The target is a retrotransposon gag domain-containing protein from Spirodela intermedia, possibly a single domain of it: MAMKNYYIPNSFQRASNIRVPLAPNVKFEINPGIFQILPNFHGLPLEEPHQHLEKFHMVCDLVNLPHVTPEIIKMKLFPHTLRDKASHWLSTLDRELTSWKDVEQAFLRKFYPLGKTQNMRKYI

The starting design is a 64-residue minibinder: SDEDAKSLDNALEYLQSLIKRLPKLIENLKKGGGNDPEVIKQIKKMIKKLRKYYKKFLKKLKQQ

Co-folded model of the target and the binder:
Amino acid sequence: MAMKNYYIPNSFQRASNIRVPLAPNVKFEINPGIFQILPNFHGLPLEEPHQHLEKFHMVCDLVNLPHVTPEIIKMKLFPHTLRDKASHWLSTLDRELTSWKDVEQAFLRKFYPLGKTQNMRKYI
Amino acid sequence: SDEDAKSLDNALEYLQSLIKRLPKLIENLKKGGGNDPEVIKQIKKMIKKLRKYYKKFLKKLKQQ
């Protein structure tokens, strides 16, 4: 009997351009509490993408699955943190993202240079 | 290091919010009758980890 936790969204791969190589015999069963506490990022100008990633990493550190690396955990969970414009951005990418570095870099490239960062004016 | 203090404050607020929400999730699972013992056990482990992170970040903030 495959006792996959049916709270694990088996359709993750279909809903995002993040490709995660996971061996067929490795269970990816996520506690539903994780999905309820994941941070949300909508792509709004006032949302700071580095703070989002920091919160995301904290939640991912709570996940410990046998034979699953932290990289795979991040890649599987990250699409669930995205809403509205950010979710649309991921779904409309014209290429697959195949590593956590690829995901992080693409995310920051899209949302960090929105001209709303205050790094120049914070020191007045 | 004012930016470091702001970052630590944001992390502490977030950790505190998580520490509050997870015990309520356990209570709701028990009321709903869908209280898988393994799910509840995992949530309790998550609360333990979050409290350790909170202490660690609070200590760092006080060293600022």
């Amino acid at each position: 009997m495959a006792m996959k936790n049916y709270y694990i969204p088996n359709s993750f791969q279909r809903a995002s351009n993040i490709r995660v190589p996971l061996a067929p015999n490795v269970k990816f069963e996520i506690n539903p509490g994780i999905f309820q506490i994941l941070p949300n990022f909508h792509g709004l100008p006032l949302e700071e993408p580095h703070q989002h990633l920091e919160k995301f990493h904290m939640v991912c550190d709570l996940v410990n699955l046998p034979h699953v690396t932290p990289e795979i955990i991040k890649m599987k969970l990250f699409p669930h943190t995205l809403r509205d414009k950010a979710s649309h951005w991921l779904s409309t990418l014209d290429r697959e993202l195949t590593s956590w570095k690829d995901v992080e870099q693409a995310f920051l490239r899209k949302f960090y240079p929105l001209g709303k960062t205050q790094n120049m004016r914070k020191y007045i | 290091s004012d930016e470091d203090a702001k970052s630590l404050d944001n992390a502490l607020e977030y950790l505190q919010s998580l520490i509050k929400r997870l015990p309520k999730l356990i209570e709701n699972l028990k009321k709903g009758g869908g209280n898988d013992p393994e799910v509840i056990k995992q949530i309790k482990k998550m609360i333990k980890k979050l409290r350790k992170y909170y202490k660690k970040f609070l200590k760092k903030l006080k060293q600022q």

The site is mostly helical. One stretch of the target offers N31, P32, I34, Q36 and I37, and another offers K55, M58, V59, D61 and L62. The binder lays two helices across them, with Y14, L18 and L22 of the first meeting target I37, and M46, K49 and L50 of the second meeting target L62. All structures and binding effects here are computed, and none is measured. Each trial mutates the template, meaning the best binder so far.

What happens when the binder takes R21K and L25M in its first helix and M46Y in its second? The trio comes out ahead in the prediction and becomes the template. R21 rested against target I37, whereas K21 hydrogen-bonds to the backbone of target Q36. M25 keeps the contact with target Q36 and adds G33, while Y46 keeps target I34 and L62 and adds N31. Binder Y53 loses touch with target D61. The wider coverage may explain the gain, but no single mutation can be credited.

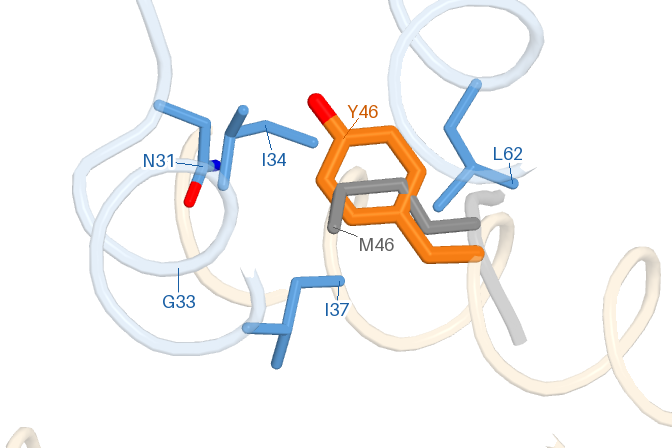
M46Y is shown with target N31, G33, I34, I37 and L62, with the old side chain in gray, the new one in orange and target residues in blue. Dashes in these pictures mark polar contacts in a single prediction; the text goes by what most predictions agree on, which may be fewer bonds.

Does I43L, in the second helix, make a difference? It is predicted to be advantageous and is carried forward. I43 only grazed target N31, but L43 settles against it, and binder Y53 regains target D61. The two side chains are the same size, so moving the branch farther from the backbone probably gives a better fit.

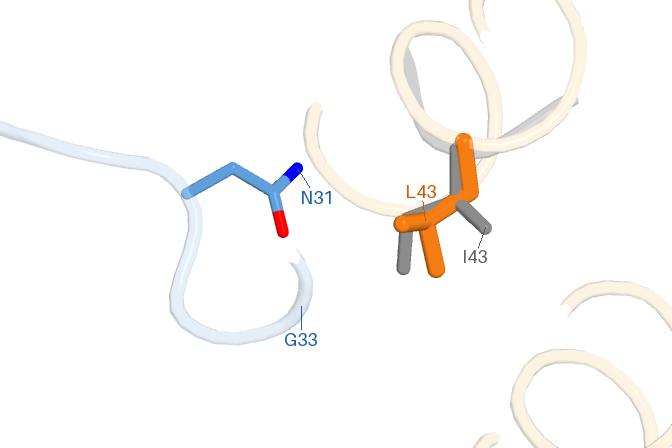
I43L is shown beside target N31 and G33.

How do L50Y and Y53I fare together in the second helix? They come out far behind in the prediction, and the template stays. Binder L50 lay against target L62 and binder Y53 against target D61, but the variant cannot be placed reliably. Tyrosine may crowd the first spot, or isoleucine may fall short at the second; this trial cannot separate the two.

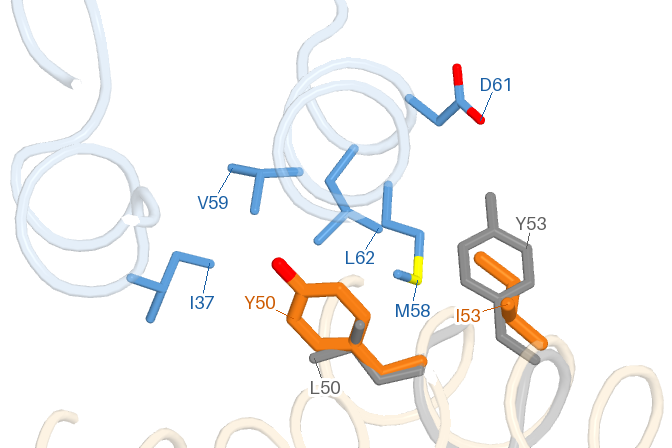
L50Y and Y53I appear with target I37, M58, V59, D61 and L62.

What about Y14S with L50I, one in each helix? The pair is predicted to be severely damaging and is dropped. In the template, Y14 hydrogen-bonds to the backbone of target I37 and touches target P39, K55 and V59, while L50 meets target L62. No dependable arrangement emerges for the variant. Serine is probably too small to replace the ring, though the reshaped side chain at 50 may contribute.

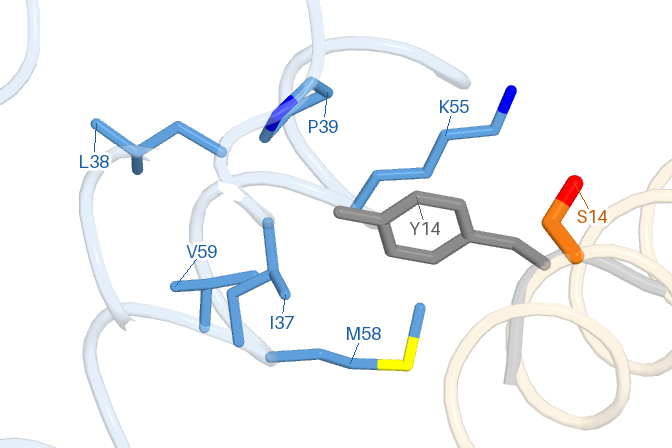
Y14S is laid onto the earlier design's pose, among target I37, L38, P39, K55, M58 and V59.

How does the second helix respond to V39A and Y46F? This variant falls far behind in the prediction and is set aside. The backbone of V39 hydrogen-bonded to target N31, and Y46 touched target N31, I34 and L62. The new complex is too uncertain to read. The old contacts do not readily explain so large a loss, since alanine keeps the backbone and phenylalanine keeps the ring.

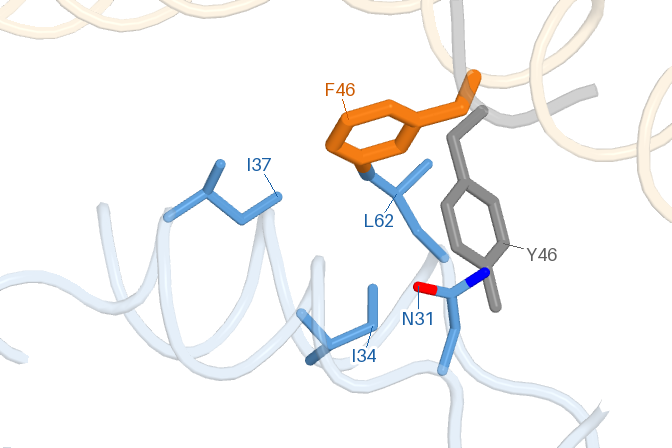
Y46F is drawn with target N31, I34, I37 and L62.

What does F57Y do, near the end of the second helix? It comes out ahead in the prediction and joins the template. The ring still leans on target M58, and the residue now also hydrogen-bonds to target E54. Tyrosine's hydroxyl is a good donor for a carboxylate, so the gain plausibly comes from adding a polar bond while preserving the packing.

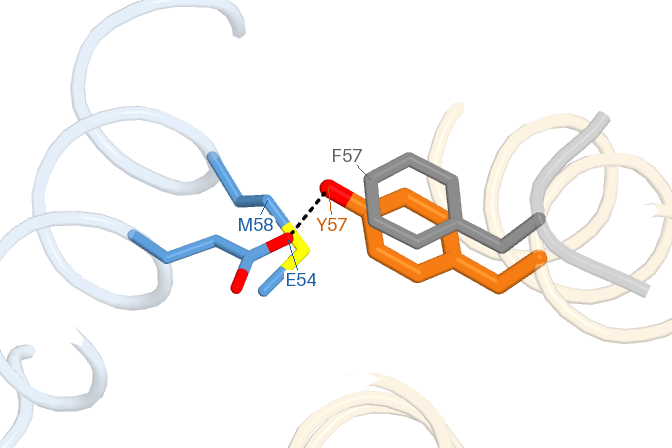
F57Y is shown next to target E54 and M58.

What follows from N10L in the first helix and K49Y in the second? Together they are predicted to be highly damaging, and neither is kept. N10 hydrogen-bonded to target Q51 and K55, whereas L10, whose side chain cannot make such bonds, finds no lasting partner. K49 bonded to the backbone of target D61 and touched L62. The binder now sits differently, with Y49 bonding to target E54 and lying against E54, K55 and M58. These new contacts apparently do not make up for the original arrangement.

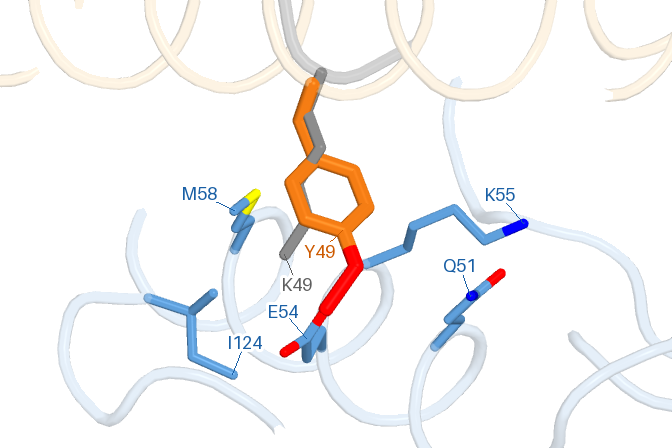
K49Y is shown with the old binder laid onto the new pose, near target Q51, E54, K55, M58 and I124.

Where do L22S and L50I, one per helix, leave the design? It lands far behind in the prediction, so the template stands. S22 gives up leucine's contact with target I37, while I50 touches target I37 as well as L62. The binder shifts, gaining contacts with target M58, P32 and N31 but losing the hydrogen bonds from binder N10 to target Q51 and K55 and from binder K21 to target Q36. Removing a nonpolar support at 22 could drive the shift, although neither mutation is tested alone.

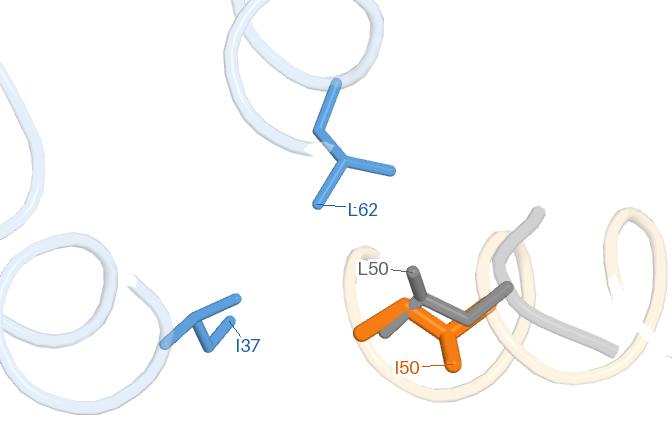
L50I appears beside target I37 and L62.

What is the effect of A11L and Y14L in the first helix, with V39T in the second? The set is predicted to be very damaging and is discarded. A11 only brushed target E54 and M58, Y14 engaged target I37, P39, K55 and V59, and V39 bonded through its backbone to target N31. The variant has no trustworthy placement. Losing the ring at 14 is a plausible cause, as is extra bulk at 11.

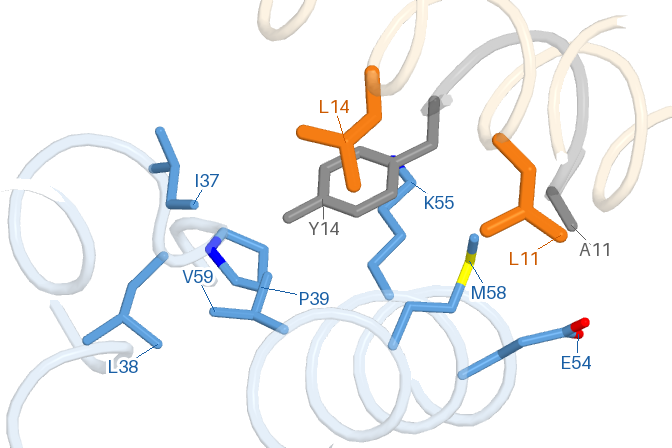
Y14L and A11L are drawn with target I37, L38, P39, E54, K55, M58 and V59.

How do Y14F and L18A, a turn apart in the first helix, work out? The pair is predicted to be advantageous and enters the template. F14 loses the hydrogen bond to the backbone of target I37, but it nestles against target I37 and M58 as well as P39, K55 and V59. The smaller A18 still reaches target I37.

Elsewhere, binder K21, L22 and M25 pick up target I37, G33 and P32, respectively. Binder S7 loses a hydrogen bond to target E54, and target Q36 loses its bond to binder K21 and its contact with binder M25. The two trimmed side chains may let the helix settle more snugly, trading polar bonds for nonpolar packing, but the credit belongs to the pair.

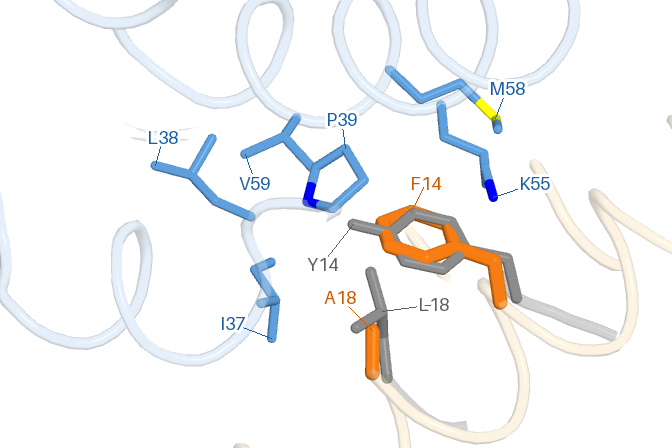
Y14F and L18A are shown among target I37, L38, P39, K55, M58 and V59.

What does F14E do on its own? It comes out far behind in the prediction, and F14 stays. The ring's contacts with target I37, P39, K55, M58 and V59 give way to a different binding position, in which E14 touches target N40 and hydrogen-bonds to it, backbone included. Burying a charge is costly, so this largely nonpolar patch probably cannot accommodate glutamate.

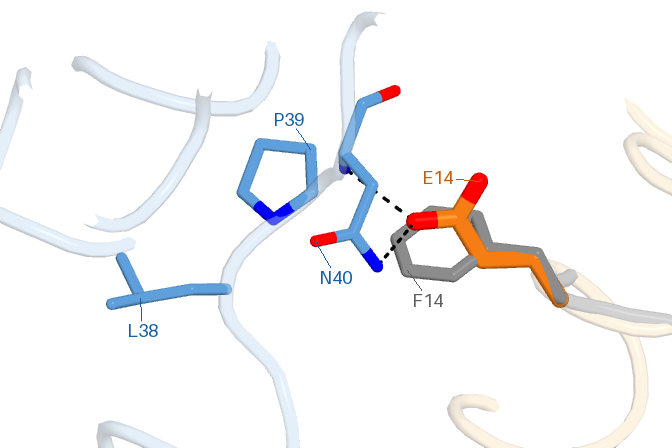
F14E is shown with the old binder laid onto the new pose, beside target L38, P39 and N40.

What if L43I restores the starting residue in the second helix? The reversal is predicted to be tolerated, with no clear change, and the template keeps L43. Leucine touched target N31, whereas isoleucine touches target G33. Binder M25 gains target Q36 and binder V39 gains target P32, while binder K21 loses target I37. Leucine's earlier advantage therefore seems to depend on the rest of the interface.

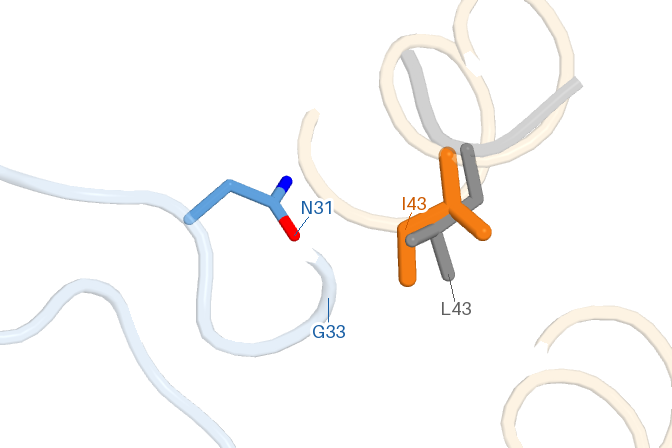
L43I is drawn next to target N31 and G33.

Does D36N, in the loop between the binder's helices, matter? It comes out about level in the prediction and is not adopted. D36 skimmed target K4, and N36 makes only glancing contact with target A2 and M3. At this edge of the interface, the negative charge appears to count for little.

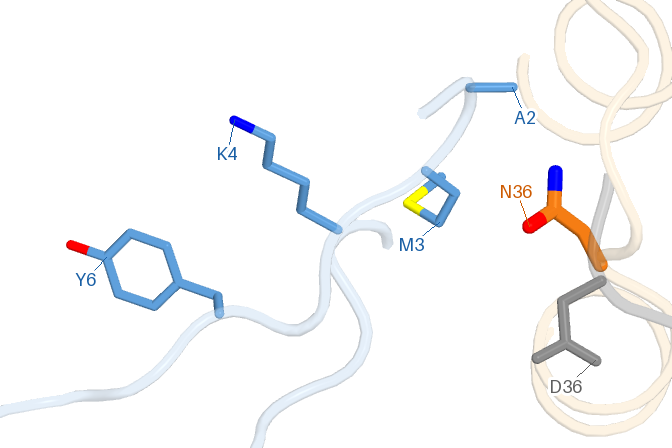
D36N appears with target A2, M3, K4 and Y6.

How does the first helix take L15I? This mutation is predicted to be tolerated, without a clear gain, so L15 remains. Both side chains rest on target M58, suggesting that either branching pattern supplies the nonpolar surface this contact uses.

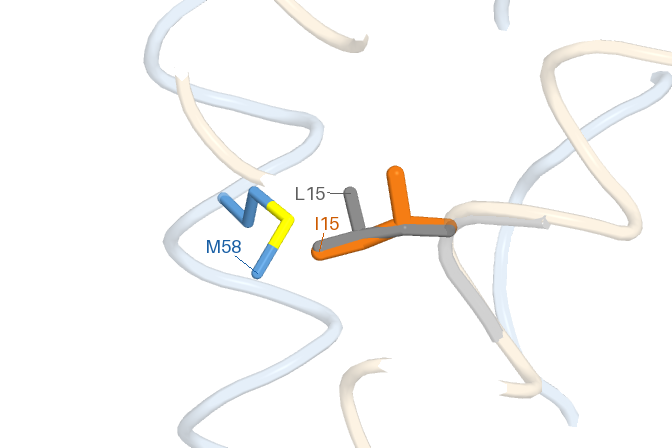
L15I is shown against target M58.

What comes of N10Q, which lengthens an amide side chain in the first helix? The variant runs roughly even with the template in the prediction, and N10 is retained. Q10 still touches target Q51 but lacks asparagine's hydrogen bonds to target Q51 and K55. Those bonds thus seem dispensable, and their loss alone is unlikely to explain the earlier result for N10L with K49Y.

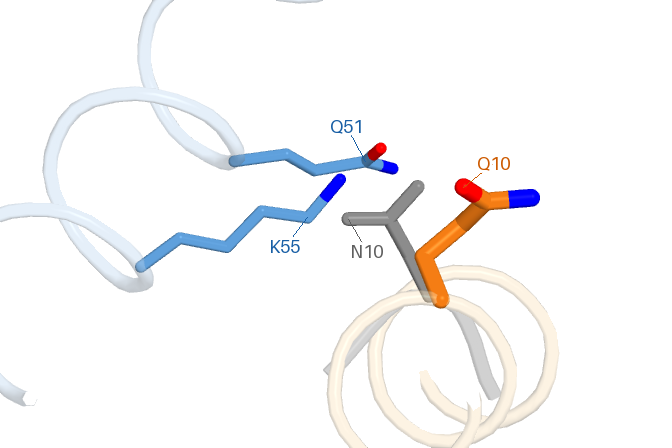
N10Q is drawn beside target Q51 and K55.

What happens with L50K alone, in the second helix? It is predicted to be severely damaging and is rejected. L50 sat against target L62, and with lysine there the binder finds no convincing position. The likely reason is that a charged group replaces a leucine-to-leucine contact in a place with little access to water.

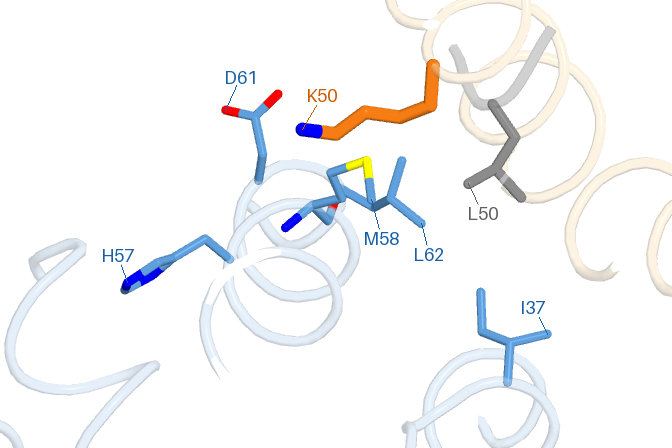
L50K is laid onto the earlier design's pose, among target I37, H57, M58, D61 and L62.

How does the binder fare with A11G in the first helix and V39W in the second? It comes out far behind in the prediction, leaving the template unchanged. A11 had only a faint contact with target M58, and the backbone of V39 bonded to target N31. Where the variant sits is uncertain. Glycine may loosen the helix, or tryptophan may be too bulky near target N31.

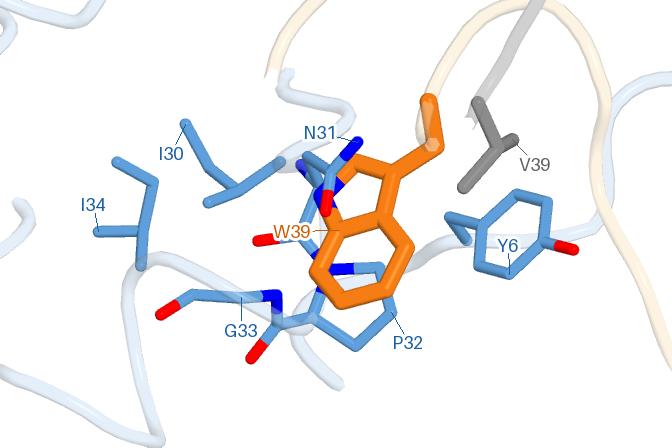
V39W is laid onto the earlier design's pose, with target Y6, I30, N31, P32, G33 and I34.

What do F14I and A18I in the first helix do alongside L50N in the second? The combination is predicted to be highly damaging and is not carried forward. F14 spanned the patch from target I37 to V59, A18 touched target I37, and L50 met target L62. No reliable contacts can be assigned afterward. The lost ring, added bulk at 18 and a polar group at 50 could each contribute.

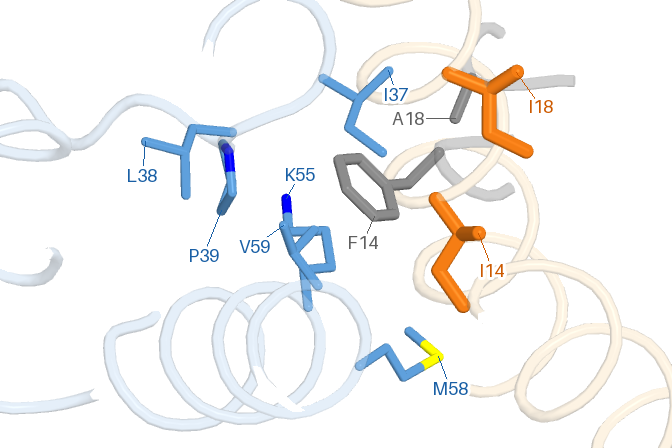
F14I and A18I are laid onto the earlier design's pose, near target I37, L38, P39, K55, M58 and V59.

What results from L22P in the first helix with Y46W and L50V in the second? The variant comes out far behind in the prediction, and the template holds. L22 covered target G33 and I37, Y46 covered target N31, I34 and L62, and L50 also met target L62. The mutated binder has no well-defined place on the target. Proline tends to break helices, and the size changes at 46 and 50 may also spoil the fit.

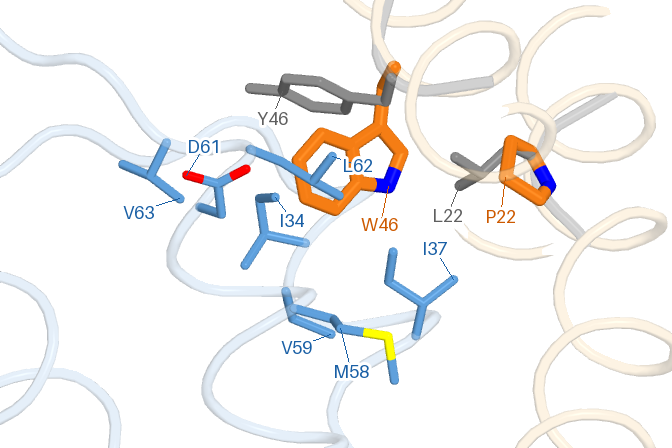
Y46W and L22P are laid onto the earlier design's pose, with target I34, I37, M58, V59, D61, L62 and V63.

The best design overall is the template formed in the Y14F and L18A trial, which also carries R21K, L25M, I43L, M46Y and F57Y. It comes out far ahead of the starting design in the prediction, and its interface is modelled with confidence.

Its sequence is: SDEDAKSLDNALEFLQSAIKKLPKMIENLKKGGGNDPEVIKQLKKYIKKLRKYYKKYLKKLKQQ

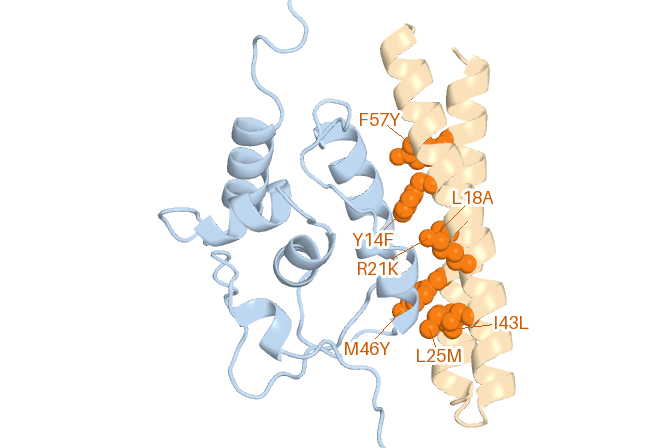
The whole final complex is shown with the target in pale blue, the binder in pale orange and the side chains that differ from the start as orange spheres.

For this target, the predictions favor a binder that covers target I37, M58, V59 and L62 with closely fitting nonpolar side chains. On the binder's first helix, that means an aromatic ring at 14, best as phenylalanine paired with alanine at 18, supported by leucine or isoleucine at 15, leucine at 22 and methionine at 25. On the second, they favor tyrosine at 46 and leucine at 50 over target L62, and tyrosine at 57 to touch target M58 while bonding to target E54. Binder V39, Q42 and L43 gather around target N31, and binder Y53 bonds to target D61.

The predictions leave room for conservative mutations at binder positions 10, 15, 36 and 43. They argue most directly against glutamate at 14 and lysine at 50, each a charge in the nonpolar center. Every variant that removes the ring at 14 or replaces binder L22, V39, Y46 or L50 also falls far behind, though most carry several mutations, so the blame for any one is less certain.